Mutating a nanobody against a RelE/ParE family toxin

The site on this bacterial RelE/ParE family toxin, part of a type II toxin-antitoxin system, posed a mixed chemical problem. Acidic side chains lay beside nonpolar ones on a mostly helical surface bordered by a strand, so a binder had to accommodate both charge and hydrocarbon.

Target sequence: MDYRIVWSQAALDDMDEIAEYIHKDSPFYASVVVEKILLSTSNLPKHPLLGRRVPEAGSEAFREVFIYDYRLIYEVLEDDQTLLVLAVLHGRRDMANLLSGGPE

Starting nanobody sequence: QVQLVESGGGLVQPGGSLRLSCAASGFTVRTYNMAWFRQAPGKEREGVSWLRKFTGIATYVDSVKDRFTISRHNANNTVYLQMNMLKPEDTAIYYCAATSNSGNARYIGGMKYWGQGTQVTVSS

A model of the two together, with the target as the first chain:
């Protein structure tokens, strides 16, 4: 029983930005991070509910996994046997959460 | 100076295969969003397949899904389009395109560099 992974355009753009940002400092480390994210994502079809519920959502269909400091958010589309990757966010939201100041 | 040069087009029978090559110079294909577009006679140029910068995630228009495979070979700075189970409706000039921008990387207007095109003809 295998779901298939589908990447939204927003998630593809997120991955571009993450990889490009890291590549400026270390092309090698950019590859390591990208490969880890892709590997972790490729394991989700075997265990669609492996990710935790997203606290901000009112539905169990929205799940998240953490890879390094990145939060990958996906939706389980059971009727279509599809895991839709919605976003890949940096876990620290310094610009969006100035009051927190701490690690997330 | 940036240049994209397509090759590998030709005449092929229905059900046949072709592999298109896009040799890039002036930039590194790993750092650009790469795409194949095609234009049939009398029609507008349309996207066929996309390969995301760095990650290498590939996407396809539904009509070619499971028949075409986009890939890149970083060592020779070349992008490929493997086309299998070719149909007469695949007849077109195929163009390689590139942009470093992410937000418009799917659309014809978002492409910064274009090749000259290679003709693919699928006919008995």
């Amino acid at each position: 029983m295998d779901y298939r992974i589908v990447w939204s355009q927003a998630a593809l753009d997120d991955m571009d930005e993450i990889a490009e940002y890291i590549h400026k400092d270390s092309p090698f480390y950019a590859s390591v991070v990208v490969e880890k994210i892709l590997l972790s994502t490729s394991n989700l079809p075997k265990h669609p509910l492996l990710g935790r519920r997203v606290p901000e959502a009112g539905s169990e269909a929205f799940r998240e996994v953490f890879i390094y400091d990145y939060r990958l958010i996906y939706e389980v589309l059971e009727d279509d046997q599809t895991l839709l990757v919605l976003a890949v966010l940096h876990g620290r939201r310094d610009m969006a959460n100035l009051l927190s100041g701490g690690p997330e | 100076q940036v240049q994209l040069v397509e090759s590998g087009g030709g005449l092929v029978q229905p059900g046949g295969s072709l592999r298109l090559s896009c040799a890039a110079s002036g930039f590194t294909v790993r750092t650009y969003n790469m795409a194949w577009f095609r234009q049939a006679p009398g029609k507008e140029r349309e996207g066929v397949s996309w390969l995301r910068k760095f990650t290498g995630i590939a996407t396809y228009v539904d009509s070619v899904k499971d028949r075409f495979t986009i890939s890149r070979h970083n060592a020779n700075n070349t992008v490929y389009l493997q086309m299998n189970m070719l149909k007469p409706e695949d007849t077109a000039i195929y163009y390689c395109a590139a942009t470093s921008n992410s937000g418009n990387a799917r659309y014809i207007g978002g492409m910064k560099y274009w090749g000259q095109g290679t003709q693919v003809t699928v006919s008995s």

All structures and binding outcomes here were computational estimates, and none was measured. Residues are numbered sequentially along each chain, not by an antibody scheme.

The starting binder relied mostly on CDR2. Its R52 and K53 paired with target carboxylates, while its F54, T55 and I57 covered largely nonpolar surface. Binder N33 in CDR1 and S102 in CDR3 hydrogen-bonded to target D16.

The first design made I57->Y in CDR2, where isoleucine had touched target W7, L12 and L38. The variant was predicted to bind more strongly, and it became the incumbent. Tyrosine kept target W7 and L12, gave up L38, and hydrogen-bonded to the W7 backbone, a plausible source of the gain. Elsewhere, binder R30 met target S31, binder N33 lost its hydrogen bond, and binder K65 no longer sat near the like-charged target R4.

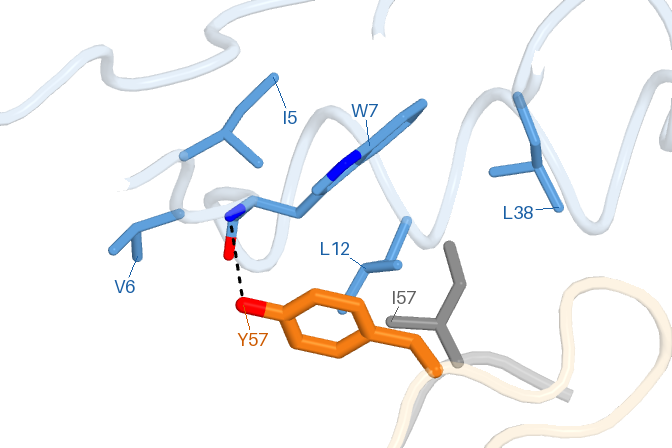
I57->Y near target W7, L12 and L38, with the old side chain gray, the new one orange and target residues blue. Only one of the repeated predictions is pictured each time, with dashes for its possible hydrogen bonds; some don't hold up in repeat predictions, and the text doesn't count them.

Y57->W replaced that tyrosine, which lay against target W7 and L12. Predicted binding dropped sharply. No reliable pose emerged, but the larger indole may have been unable to reproduce the hydroxyl's backbone bond.

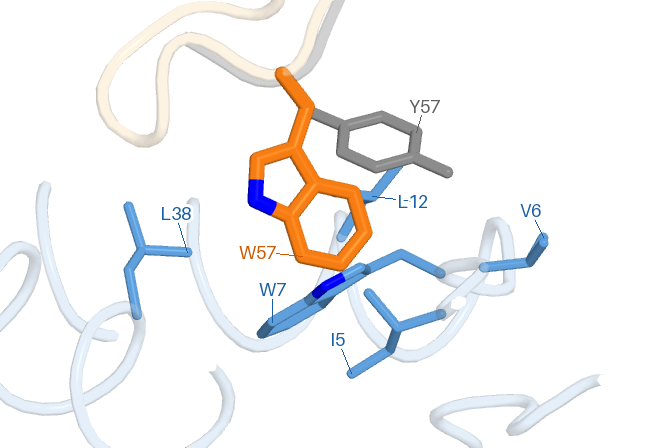
Y57->W overlaid on the earlier pose, near target W7, L12 and L38.

K53->H changed the CDR2 lysine that rested on target D16 and formed a salt bridge with E20. The mutant was expected to bind far less avidly than the incumbent and could not be placed with confidence. Histidine, shorter and mostly neutral, probably could not maintain the bridge.

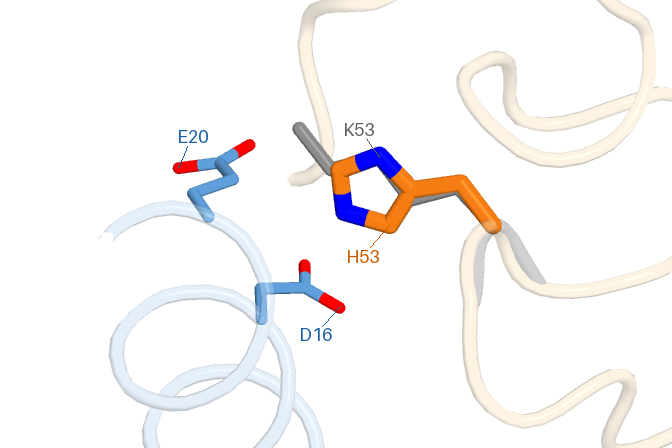
K53->H overlaid on the earlier pose, near target D16 and E20.

R30->F, in CDR1, removed an arginine that touched and hydrogen-bonded to target S31. This variant was computed to bind less strongly. Its placement was uncertain, though a phenyl ring would have had no donor to offer the serine.

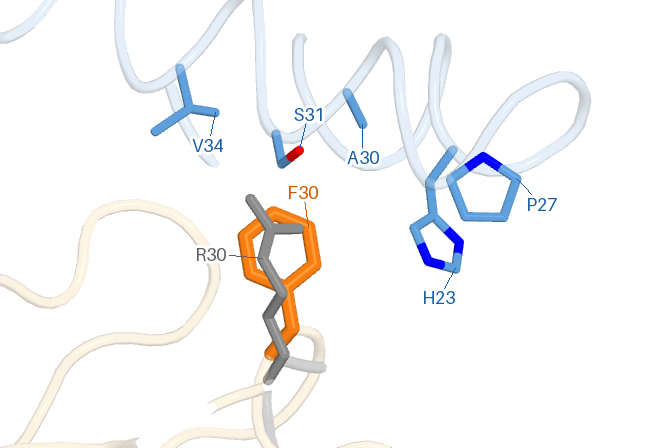
R30->F near target H23, P27 and S31.

G109->E put an acid at a CDR3 position with no lasting target contact. Computed binding rose, and I57->Y + G109->E became the incumbent. The glutamate made no lasting contact either, so the contacts did not explain the gain.

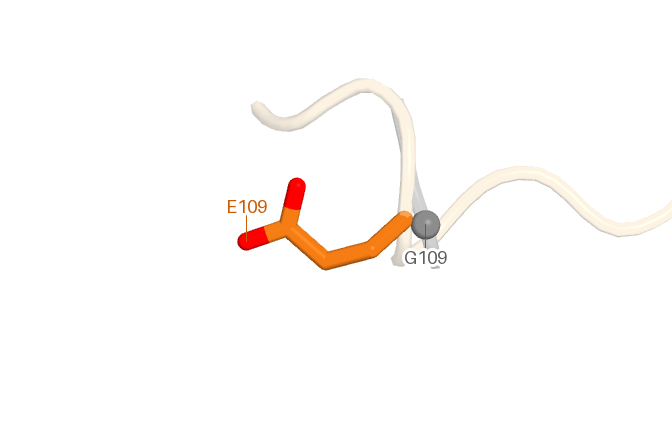
G109->E, with no target residue near enough to draw.

K53->S shortened the binder side chain that reached across target D16 to E20. The mutant was predicted to bind much less avidly than the incumbent. It had no dependable pose, and serine presumably lacked both the reach and the charge for that pairing.

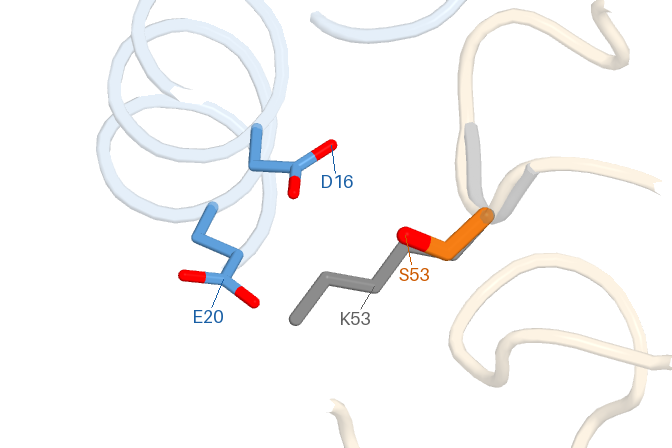
K53->S overlaid on the earlier pose, beside target D16 and E20.

Y57->W was tried again, now alongside binder E109, replacing the tyrosine bonded to the target W7 backbone. The variant was expected to bind far less strongly. Its pose was again unresolved, suggesting that E109 did nothing to make tryptophan acceptable here.

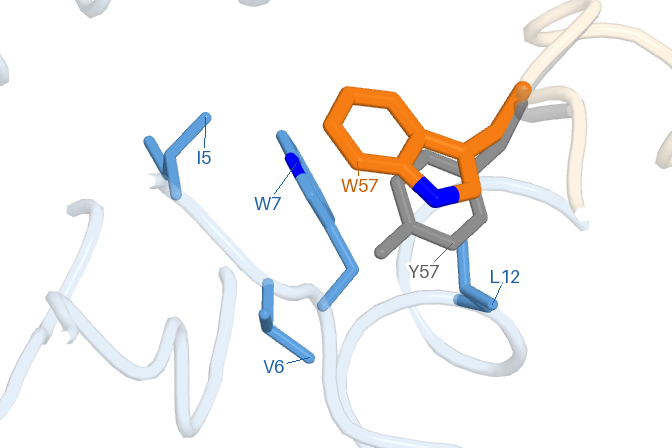
Y57->W overlaid on the earlier pose, beside target V6, W7 and L12.

T55->V exchanged a hydroxyl for a methyl on the CDR2 threonine touching target M15. Modelled binding fell steeply, leaving no trustworthy pose. Since the two residues are nearly the same size, the hydroxyl may have mattered, although the contacts showed no role for it.

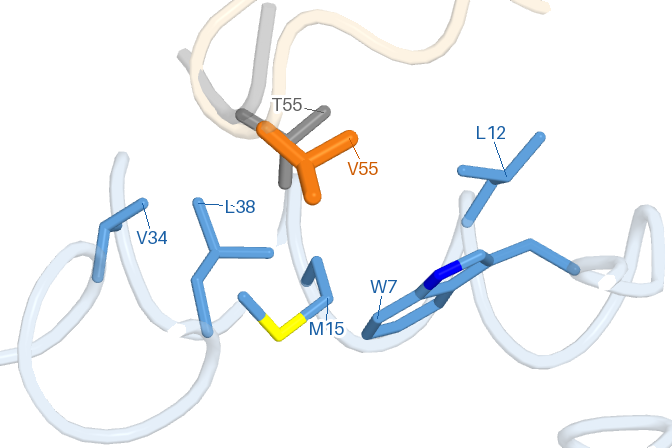
T55->V among target L12, M15, V34 and L38.

R52->Y replaced the CDR2 arginine that leaned on target L12 and formed salt bridges with D13 and D16. The mutant was expected to bind far less avidly than the incumbent. No clear binding mode appeared, plausibly because a neutral ring left both acids without their shared counter-charge.

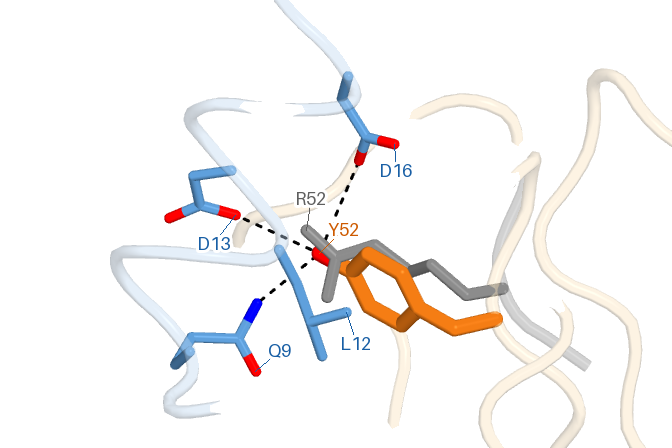
R52->Y near target L12, D13 and D16.

T55->I put a larger, nonpolar side chain where the binder's threonine met target M15. The variant was predicted to bind much less strongly. Isoleucine touched target W7, L12, M15 and L38, so wider contact was no guarantee of improvement. As with valine, losing the hydroxyl may have been the cost, perhaps through an effect on loop shape.

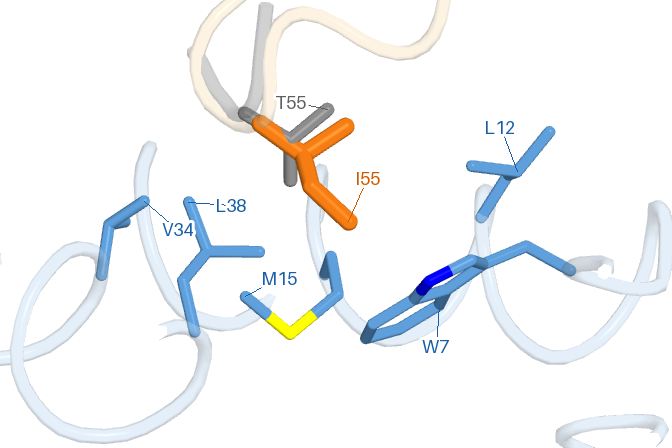
T55->I among target W7, L12, M15 and L38.

Y57->R introduced a charge where the binder's tyrosine lay on target W7 and L12. Predicted binding dropped heavily, and the pose was uncertain. A flexible cation likely suited this nonpolar patch poorly and, like tryptophan, lacked tyrosine's well-placed hydroxyl.

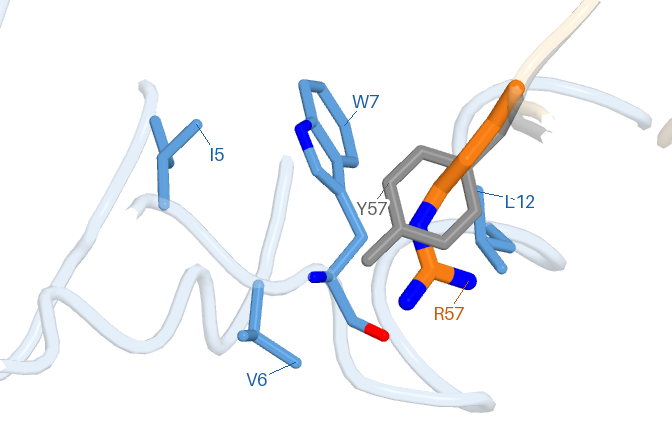
Y57->R overlaid on the earlier pose, near target V6, W7 and L12.

R52->K kept the positive charge on the binder residue bridging target D13 and D16. The mutant was computed to bind far less avidly than the incumbent, with no convincing pose. Together with the tyrosine result, this suggested a need for arginine's broad guanidinium group, which can span two carboxylates.

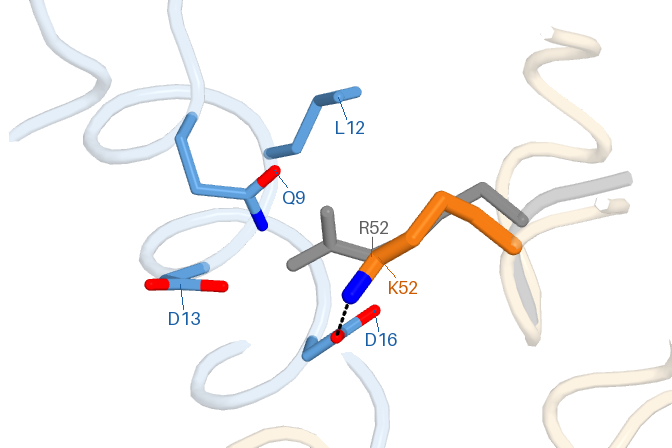
R52->K beside target L12, D13 and D16.

K53->N substituted an amide for the binder lysine paired with target E20. The variant was predicted to bind far less strongly, and its position could not be settled. Asparagine, histidine and serine all lack a long, positively charged arm, the simplest explanation for their shared outcome.

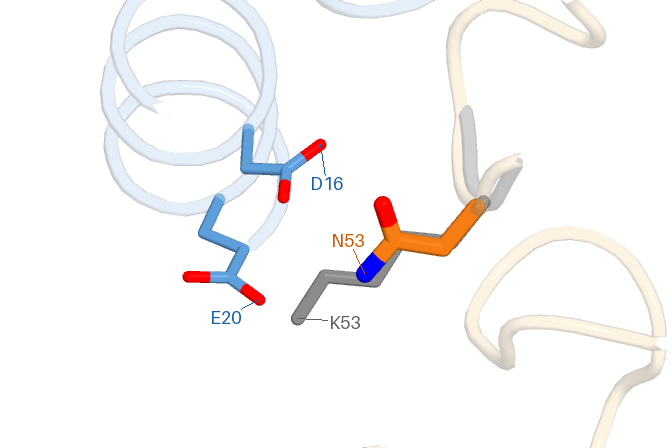
K53->N overlaid on the earlier pose, near target D16 and E20.

F54->Y added a hydroxyl to the CDR2 ring lying on target A19, E20 and H23. Predicted binding stayed about level, and the incumbent was retained. Tyrosine preserved those contacts and hydrogen-bonded to target E20, a bond that perhaps only repaid the cost of displacing water.

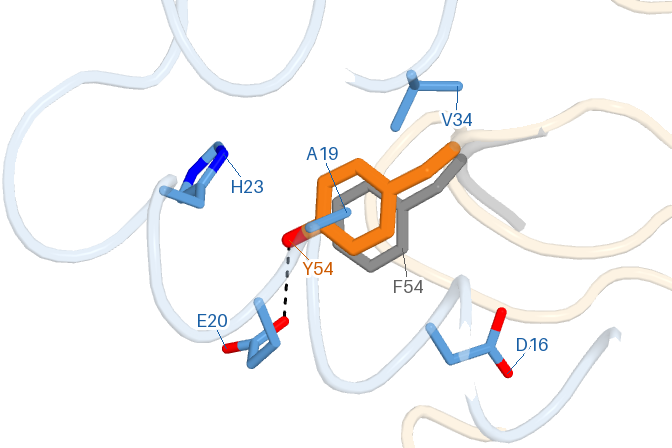
F54->Y near target A19, E20 and H23.

F54->W enlarged the same ring over target A19, E20 and H23. The mutant was expected to bind far more avidly than the incumbent, and replaced it. Tryptophan kept those neighbours, reached target D16, A30 and V34, and hydrogen-bonded to E20, while binder T55 gained contact with target L12. Because tyrosine had also bonded to E20 without benefit, the broader packing was the likelier cause.

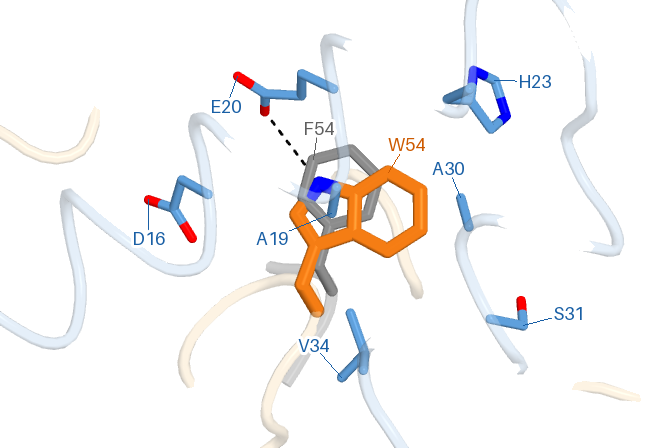
F54->W among target D16, A19, E20, H23, A30 and V34.

W54->R exchanged that indole, with its helical contacts and bond to target E20, for a cation. Modelled binding dropped sharply, and no reliable pose remained. Even with acids nearby, arginine probably could not stand in for a rigid aromatic surface.

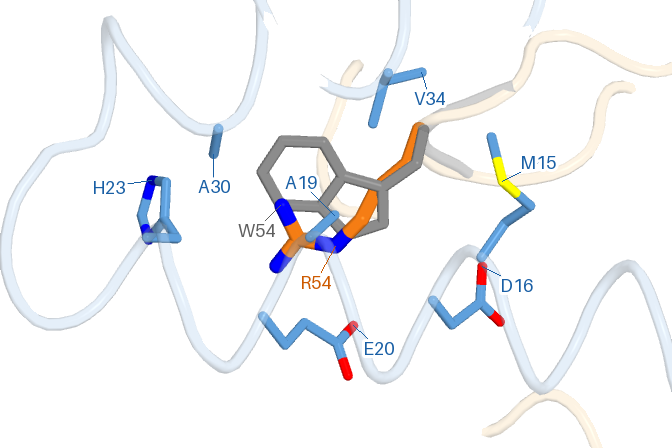
W54->R overlaid on the earlier pose, near target D16, A19, E20 and H23.

The best design overall was I57->Y + G109->E + F54->W. It had a confidently modelled interface and was predicted to bind far more strongly than the starting nanobody.

Final sequence: QVQLVESGGGLVQPGGSLRLSCAASGFTVRTYNMAWFRQAPGKEREGVSWLRKWTGYATYVDSVKDRFTISRHNANNTVYLQMNMLKPEDTAIYYCAATSNSGNARYIEGMKYWGQGTQVTVSS

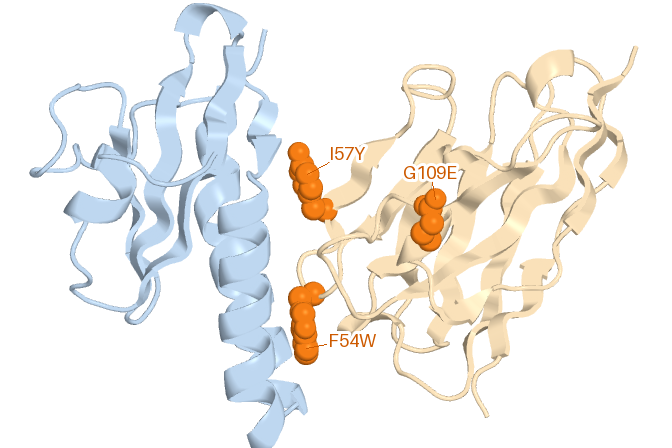
The final complex, with the target pale blue, the binder pale orange and the mutated side chains as orange spheres.

The predictions favored a binder whose CDR2 matched both chemistries of the site. On the acidic side, that meant arginine at binder position 52 for target D13 and D16, and lysine at 53 for target E20. For packing, it meant tryptophan at 54 across the helical surface, threonine at 55 beside target M15, and tyrosine at 57 on target W7 and L12, bonded to the strand backbone. Binder R30 and S102 supplied hydrogen bonds to target S31 and D16 respectively, and binder E109 helped for reasons unknown. The changes to avoid were lysine or tyrosine at 52, shorter neutral residues at 53, arginine at 54 or 57, valine or isoleucine at 55, tryptophan at 57 and phenylalanine at 30.